Engineer: The target is endolysin, with this sequence: MTTRLKKAGKFTTIGAAAIALIGVWEGVRTTAYRDIVGIPTVCFGETRGVKMGDKYTLAECKEMLGDAVIEFEQGIRKCLKSPDKIPDEVYVTSLSLSYNIGQSAFCKSTVARRLNEGNFRAACNAISLFNKAGGKVSKGLINRRAEEKKICLEGLK

The starting minibinder is: MSRATKLLRRIFEAMDRRLERLREDAEDDDGDDDDDDREEIKRLEEFMKMFREWVRDHEEVFSRQ

Predicted complex (target, then binder):
Amino acid sequence: MTTRLKKAGKFTTIGAAAIALIGVWEGVRTTAYRDIVGIPTVCFGETRGVKMGDKYTLAECKEMLGDAVIEFEQGIRKCLKSPDKIPDEVYVTSLSLSYNIGQSAFCKSTVARRLNEGNFRAACNAISLFNKAGGKVSKGLINRRAEEKKICLEGLK
Amino acid sequence: MSRATKLLRRIFEAMDRRLERLREDAEDDDGDDDDDDREEIKRLEEFMKMFREWVRDHEEVFSRQ
């Protein structure tokens, strides 16, 4: 299995960057809570196998996030034609977007299409399109997309 | 500076900007501030500290990439 995030059992610099970027924007809760639709959730949004009353350390949450970002990487690589040609910052910010909006939405996005055309600047610019929650523009998503876009474009200099 | 060092530096800067914005937003909600805002900021500070220590402890691995 090919991954840019983890090699020989250790996270790469790209993997560490993805964990940090996603984690700082997703936030962390070390005690299980119910999300808006009532699903038990913990850490950086993990729901699989989570029961109310579950508690984790920050280190455990980081490990769970690491596993989740690997899964997201594997998912989006299926819709990317040349994922190993994508510049590091573009790759990390694309993963951050995918984690936030979901793999299916990412693969159907203008971002994914521009990546597959080799137009990395257009892909970075398209990140800003994803600024809505529940059909309404979100100030938090505008801020998150702006930071992701900024990092993405810096990778092209 | 290596490309790996530049990537991590950009990420650390983004983490710092996110935290500063959260602190500013908490100050702007004077009448509505509560312990939840402070707890969110505290958890994020702990995550950032853990992440920086993790990078420091594995500096040789990251610098070789």

Analyst: All structures and binding outcomes here are computational predictions, and none has been measured.

Engineer: The starting design is our reference, meaning the best so far. Would the binder mutations L8M/R43K make it bind any differently?

Analyst: No, predicted binding is essentially the same, so the reference stays. In the binder's first helix, position 8 trades target T13 for A17. In its second, K43 loses arginine's hydrogen bond to the target's V28 backbone, but also escapes the like charge of target R29. That loss and gain may cancel.

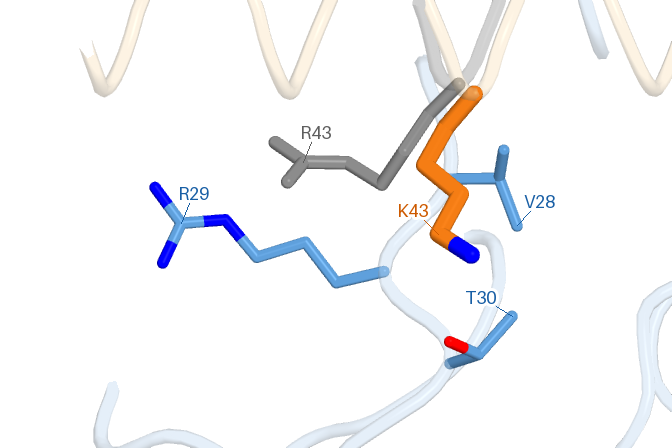
R43K is shown with the old side chain in gray, the new one in orange, and target V28, R29 and T30 in blue. Here and below, any dashes link polar atoms that lie close in one sampled model; the text follows the consensus of the predictions, so the two can differ.

Engineer: What is the expected effect of L7P/D25S?

Analyst: It is expected to diminish binding greatly. Binder L7 rests against target T13, I14, A17 and E89, whereas proline hardly reaches that patch. Binder position 25 has no stable contact either way. Proline is the likelier cause, since it removes packing and tends to disrupt helices.

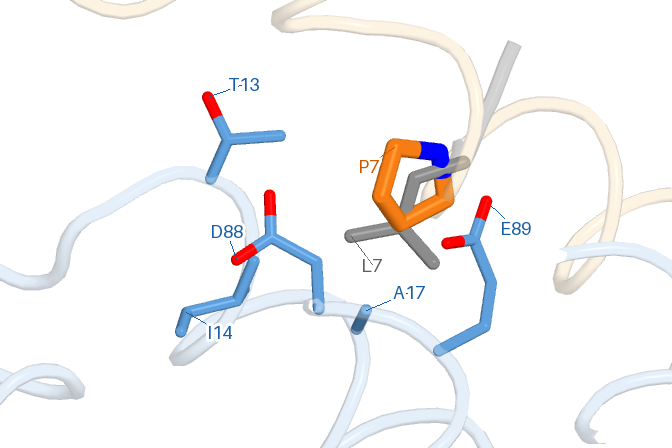
L7P is shown with target T13, I14, A17, D88 and E89.

Engineer: Where does R21Y/F62Y land relative to the reference?

Analyst: On par in the predictions, so it is not kept. Binder Y21 retains target N143, adds W25 and hydrogen-bonds to E147. Binder Y62 bonds to the target's F11 backbone but gives up T13 and A16, and binder Q65 loses its contacts. The new interactions may simply replace the old.

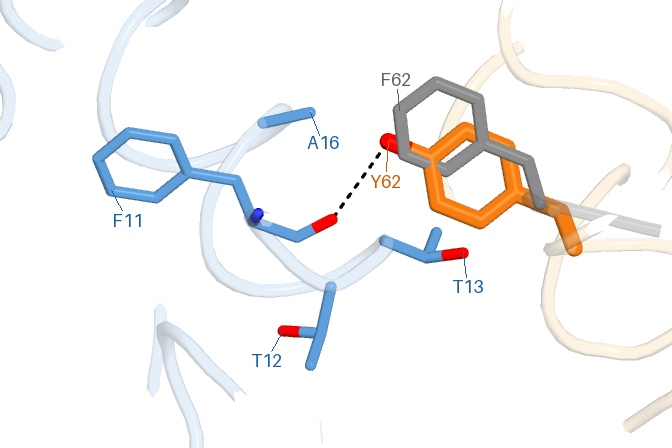
F62Y appears beside target F11, T12, T13 and A16.

Engineer: Can I11V/M50F out-bind the reference?

Analyst: Yes, it is predicted to, and it becomes the reference. The smaller V11, in the first helix, keeps target A17 and L21 and adds A20. F50, in the second, keeps target L58 and K62 and adds A59. Both plausibly fit these largely nonpolar helical surfaces better, though neither mutation can take the credit alone.

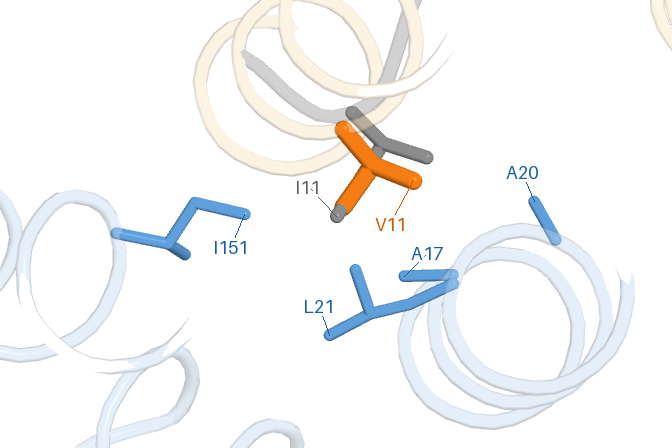
I11V is shown with target A17, A20, L21 and I151.

Engineer: Would L8V/W54H bind any differently from this new reference?

Analyst: Yes, far more weakly, by prediction. Binder L8 now covers target T13, A16 and A17, a patch that valine only grazes. H54 hydrogen-bonds to target K62 but loses tryptophan's contact with target F11. Shrinking both side chains probably costs more nonpolar packing than the bond repays.

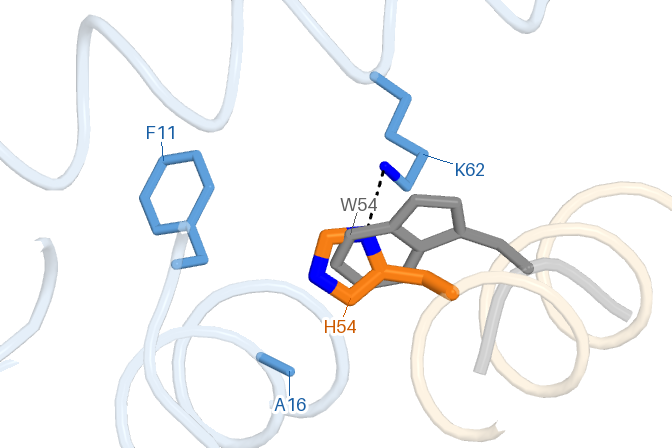
W54H appears with target F11, A16 and K62.

Engineer: In short, what should F50I/F62H do to binding?

Analyst: It is expected to weaken it. Binder I50 holds target L58 but loses A59 and K62. Binder F62 lies on target T12, T13 and A16, while histidine leaves them and merely brushes target K10. Reduced coverage at either site could account for the decline.

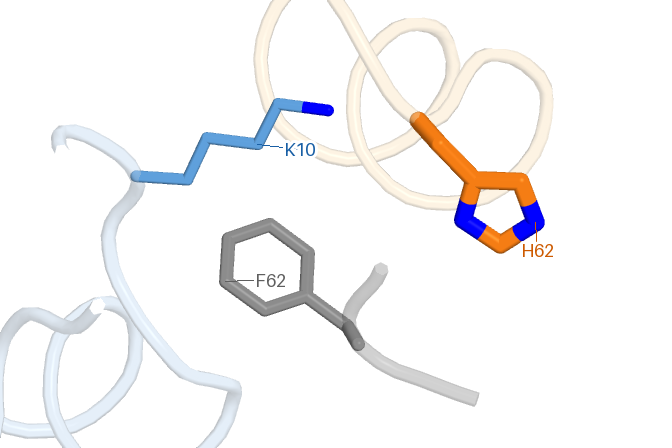
F62H is shown near target K10, with the old binder laid onto the new pose.

Engineer: Where does L7I/A14Y stand against the reference?

Analyst: Far below it in predicted binding. I7 loses target T13 and I14 while gaining D88. Binder Y14 reaches much further than alanine, meeting target L21, V24, E147 and I151 and hydrogen-bonding to W25. However, binder M15 and R17 lose packing. The bulky ring may displace its neighbours, but the contacts do not clearly explain so large a drop.

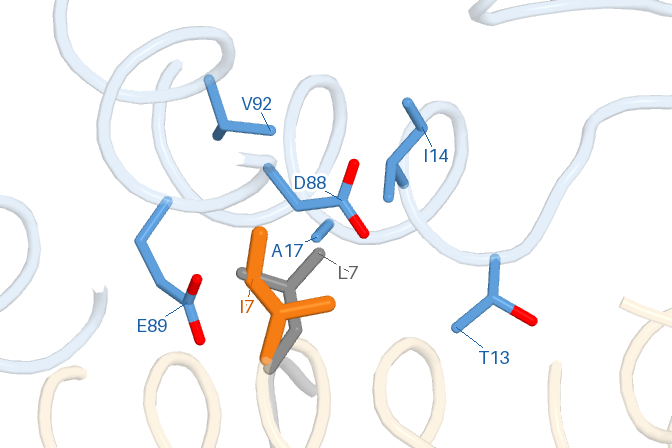
L7I is drawn among target T13, I14, A17, D88, E89 and V92.

Engineer: Can R3Y/R18E/E46V bind more tightly than the reference?

Analyst: No, it is predicted to fall short. Binder position 3 still has no stable contact, 18 still lies against target V24 and W25, and 46 still skims target L58. Elsewhere, binder M15 loses target A20 and binder Q65 loses a hydrogen bond, while binder D25 gains a salt bridge to target K139. No clear cause emerges.

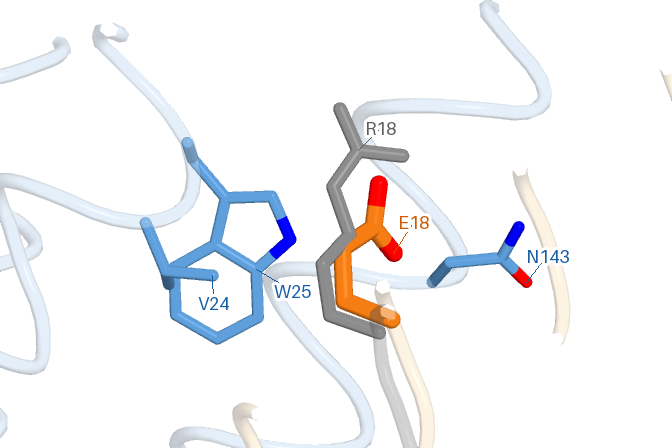
R18E appears with target V24, W25 and N143.

Engineer: Would R10H/R21T/F50I change how well the binder holds on?

Analyst: Yes, modelled binding is weaker. H10 gives up arginine's salt bridges to target E89 and E154, T21 no longer reaches target N143, and I50 again keeps only target L58. Each replacement is shorter and loses contact, so the cost may be shared.

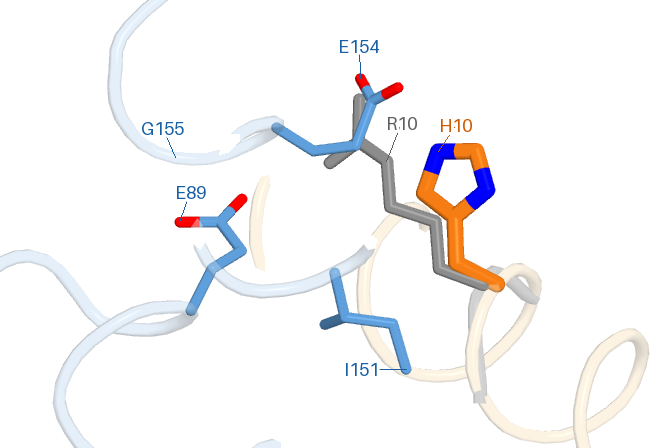
R10H is shown with target E89, I151, E154 and G155.

Engineer: What effect is expected from V11Y/R17K/F50Y?

Analyst: A large loss of predicted binding. The variant cannot be placed reliably on the target, so its contacts are unknown. In the reference, binder V11 sits against target A17, A20 and L21, binder R17 pairs with target E147, and binder F50 covers target L58, A59 and K62. Tyrosine may be too big for position 11, but that is conjecture.

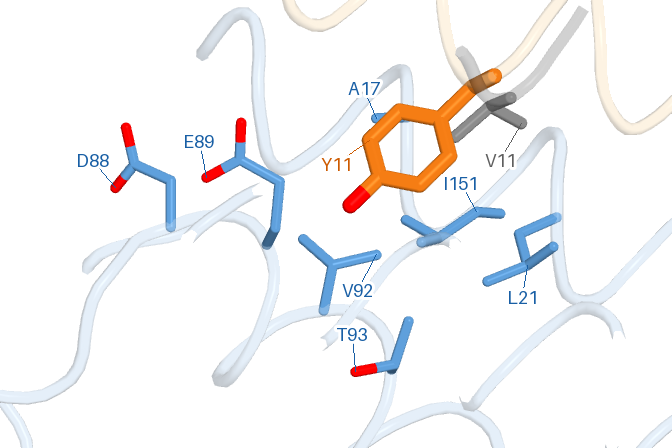
V11Y is drawn with target residues including A17, L21, V92 and I151.

Engineer: Where does L8I/R43V/L44S land?

Analyst: Far below the reference, as computed. I8 keeps target A16 and A17 but loses T13. V43 rests on target V28 instead of R29, ending the charge repulsion, while the small, polar S44 loses leucine's hold on target V24. Lost packing on both binder helices plausibly outweighs that relief.

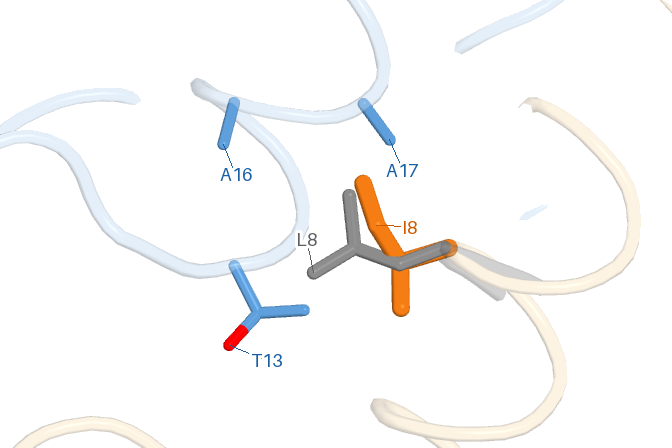
L8I appears beside target T13, A16 and A17.

Engineer: Can L44K/F47I out-bind the reference?

Analyst: No, it is predicted to fall far short. K44 puts a charge where leucine covered the nonpolar target V24, and scarcely meets it. Binder F47 spans target A20, G23, V28 and F44, whereas isoleucine reaches only V24 and V28. Glycine and alanine leave a shallow surface that probably suits a flat ring better.

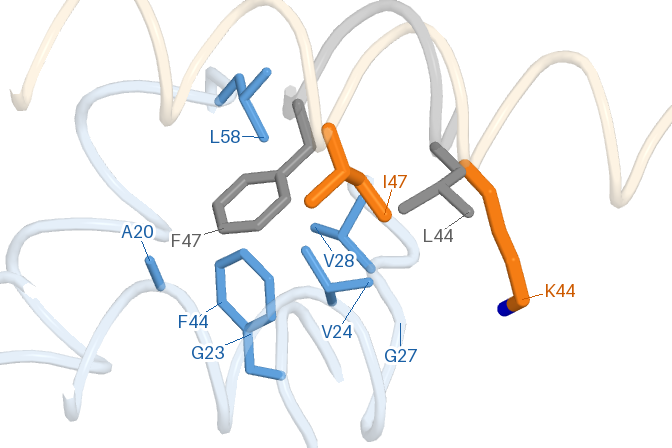
F47I and L44K are shown with target residues including A20, G23, V24, V28 and F44.

Engineer: Would E46L/F50L bind any differently?

Analyst: Yes, more weakly in the predictions. L46 settles against target L58, and L50 keeps the same partners as phenylalanine, so the local contacts do not explain it. Across the interface, binder L7, V11 and R17 each lose some packing while other contacts form, which may reflect a shift in how the binder sits.

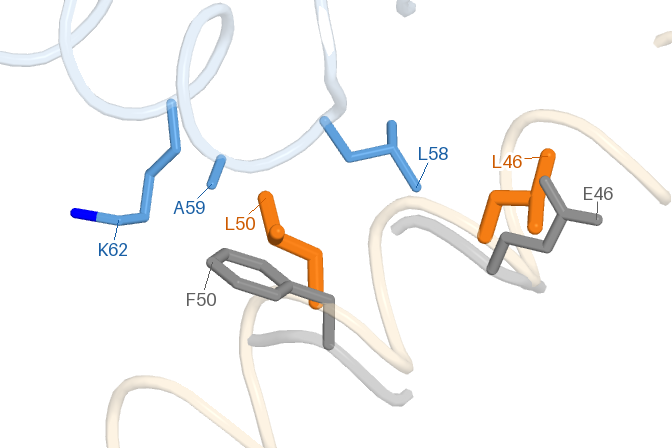
F50L and E46L appear with target L58, A59 and K62.

Engineer: What is the expected effect of L7N/F62I?

Analyst: Binding is expected to drop sharply. The short, polar N7 keeps only target E89, losing T13, I14, A17 and V92. Binder I62 keeps target T13 but loses T12 and A16. Both mutations thin the packing around the start of the same target helix, which probably needs to stay covered.

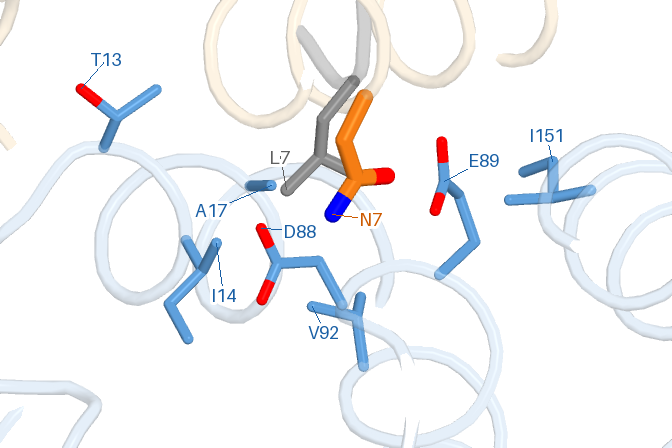
L7N is drawn with target residues including T13, I14, A17, E89 and V92.

Engineer: Where does R10L/F47W/F51W land relative to the reference?

Analyst: Above it in predicted binding, so these mutations join I11V/M50F in the reference. W47 keeps phenylalanine's partners, adds target I19, V24, L58 and K62, and hydrogen-bonds to the target's A20 backbone. W51 keeps target A16, I19 and A20 and adds K62. L10 gives up the salt bridges to target E89 and E154 and lies against I151 and E154. The broad ring of W47, with its NH donor, looks like the main gain, but this step does not isolate it.

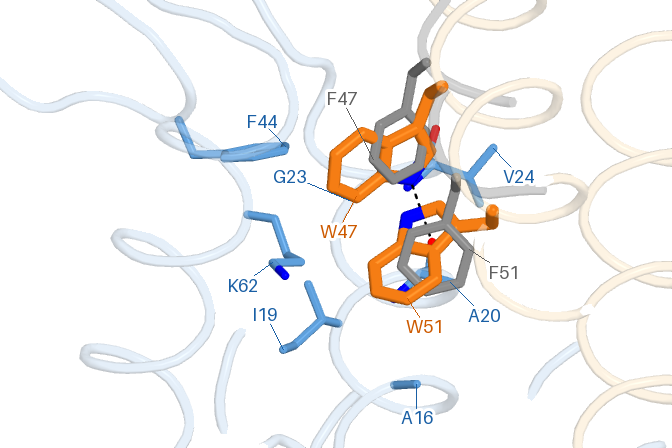
F47W and F51W are shown with target A16, I19, A20, G23, V24, F44 and K62.

Engineer: Can R18K/R21F/E46D out-bind that reference?

Analyst: No, the prediction is a tie, and the reference stays. K18 lies against target V24 and W25 without arginine's hydrogen bond to the V24 backbone. F21 keeps target N143 and adds W25, while D46, like glutamate, only skims target L58. These positions seem fairly tolerant.

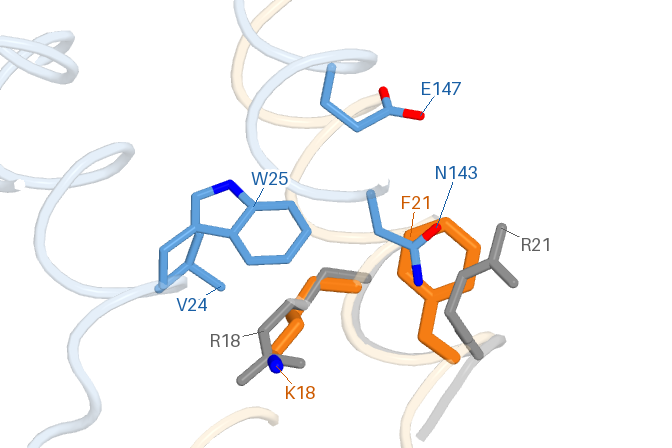
R18K and R21F appear with target V24, W25, N143 and E147.

Engineer: Would L7H/A14F/F50L leave binding any different?

Analyst: No, it is computed to be about the same, and is not kept. H7 covers much of leucine's patch and adds hydrogen bonds with target T13, I14 and E89. Binder F14 gains target L21, V24 and W25, although binder M15 and R17 lose packing, as they do beside tyrosine. L50 loses target A59. The gains may offset the losses.

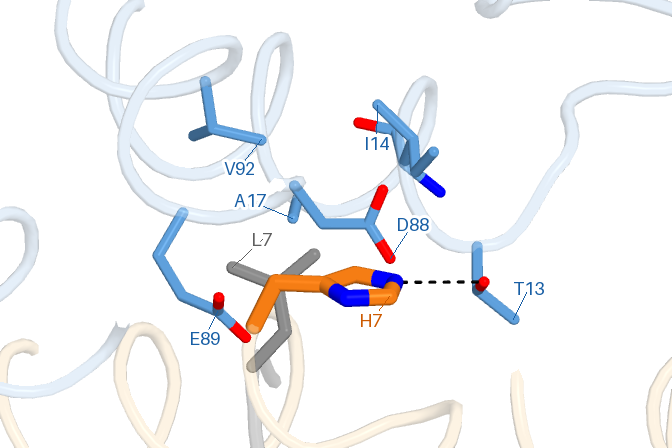
L7H is drawn among target T13, I14, A17, D88, E89 and V92.

Engineer: What should L7I/L8H/W51M do to binding?

Analyst: It is expected to have essentially no effect, so the reference stands. I7 trades target I14 for D88. H8 keeps target T13 and A17 and bonds to the T13 backbone. M51 holds target I19 and A20 but loses A16 and K62. Since L7I is tolerated here, the drop with L7I/A14Y may owe more to the tyrosine or to the different surrounding sequence.

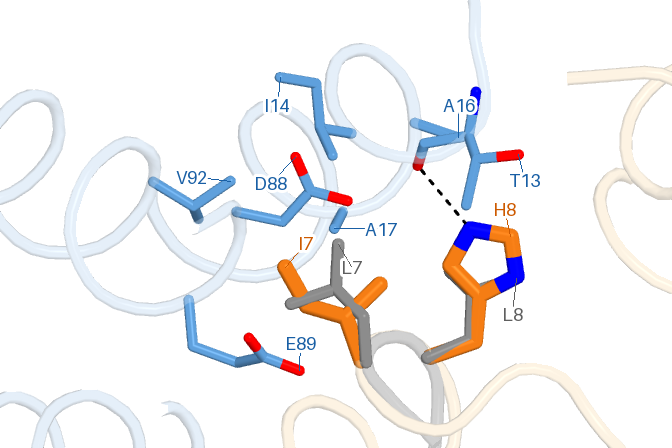
L7I and L8H are shown with target residues including T13, I14, A17, D88 and E89.

Engineer: Which design is best overall?

Analyst: The one carrying R10L/I11V/F47W/M50F/F51W, which is predicted to bind better than the start and has a confidently modelled interface. Its sequence is: MSRATKLLRLVFEAMDRRLERLREDAEDDDGDDDDDDREEIKRLEEWMKFWREWVRDHEEVFSRQ

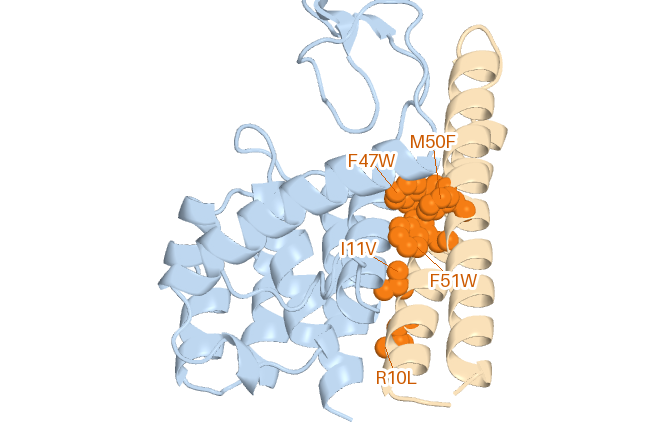
The whole final complex is shown with the target in pale blue, the binder in pale orange and the side chains that differ from the start as orange spheres.

Engineer: What does this target want from a binder?

Analyst: The predictions favor broad, mostly nonpolar coverage of the target helix from T13 to W25 and the neighbouring L58, A59 and K62. On the binder's second helix, that means tryptophan at 47 and phenylalanine at 50, supported by L44, W54 and a large aromatic at 62. Position 51 suits tryptophan, though methionine appears in a tie.

On the first helix, they favor a compact valine at 11 and leucine at 7, 8 and 10, so the salt bridges at 10 appear dispensable. Histidine seems acceptable at 7 or 8, where it both packs and hydrogen-bonds.

They disfavor variants with proline or asparagine at 7, beta-branched residues at 8, 47, 50 or 62, polar residues at 44, histidine at 54 or 62, and possibly tyrosine at 11 or 14. Extra contacts at binder 14 or 21 bring no predicted gain. Because every step combines mutations, each of these preferences remains an inference.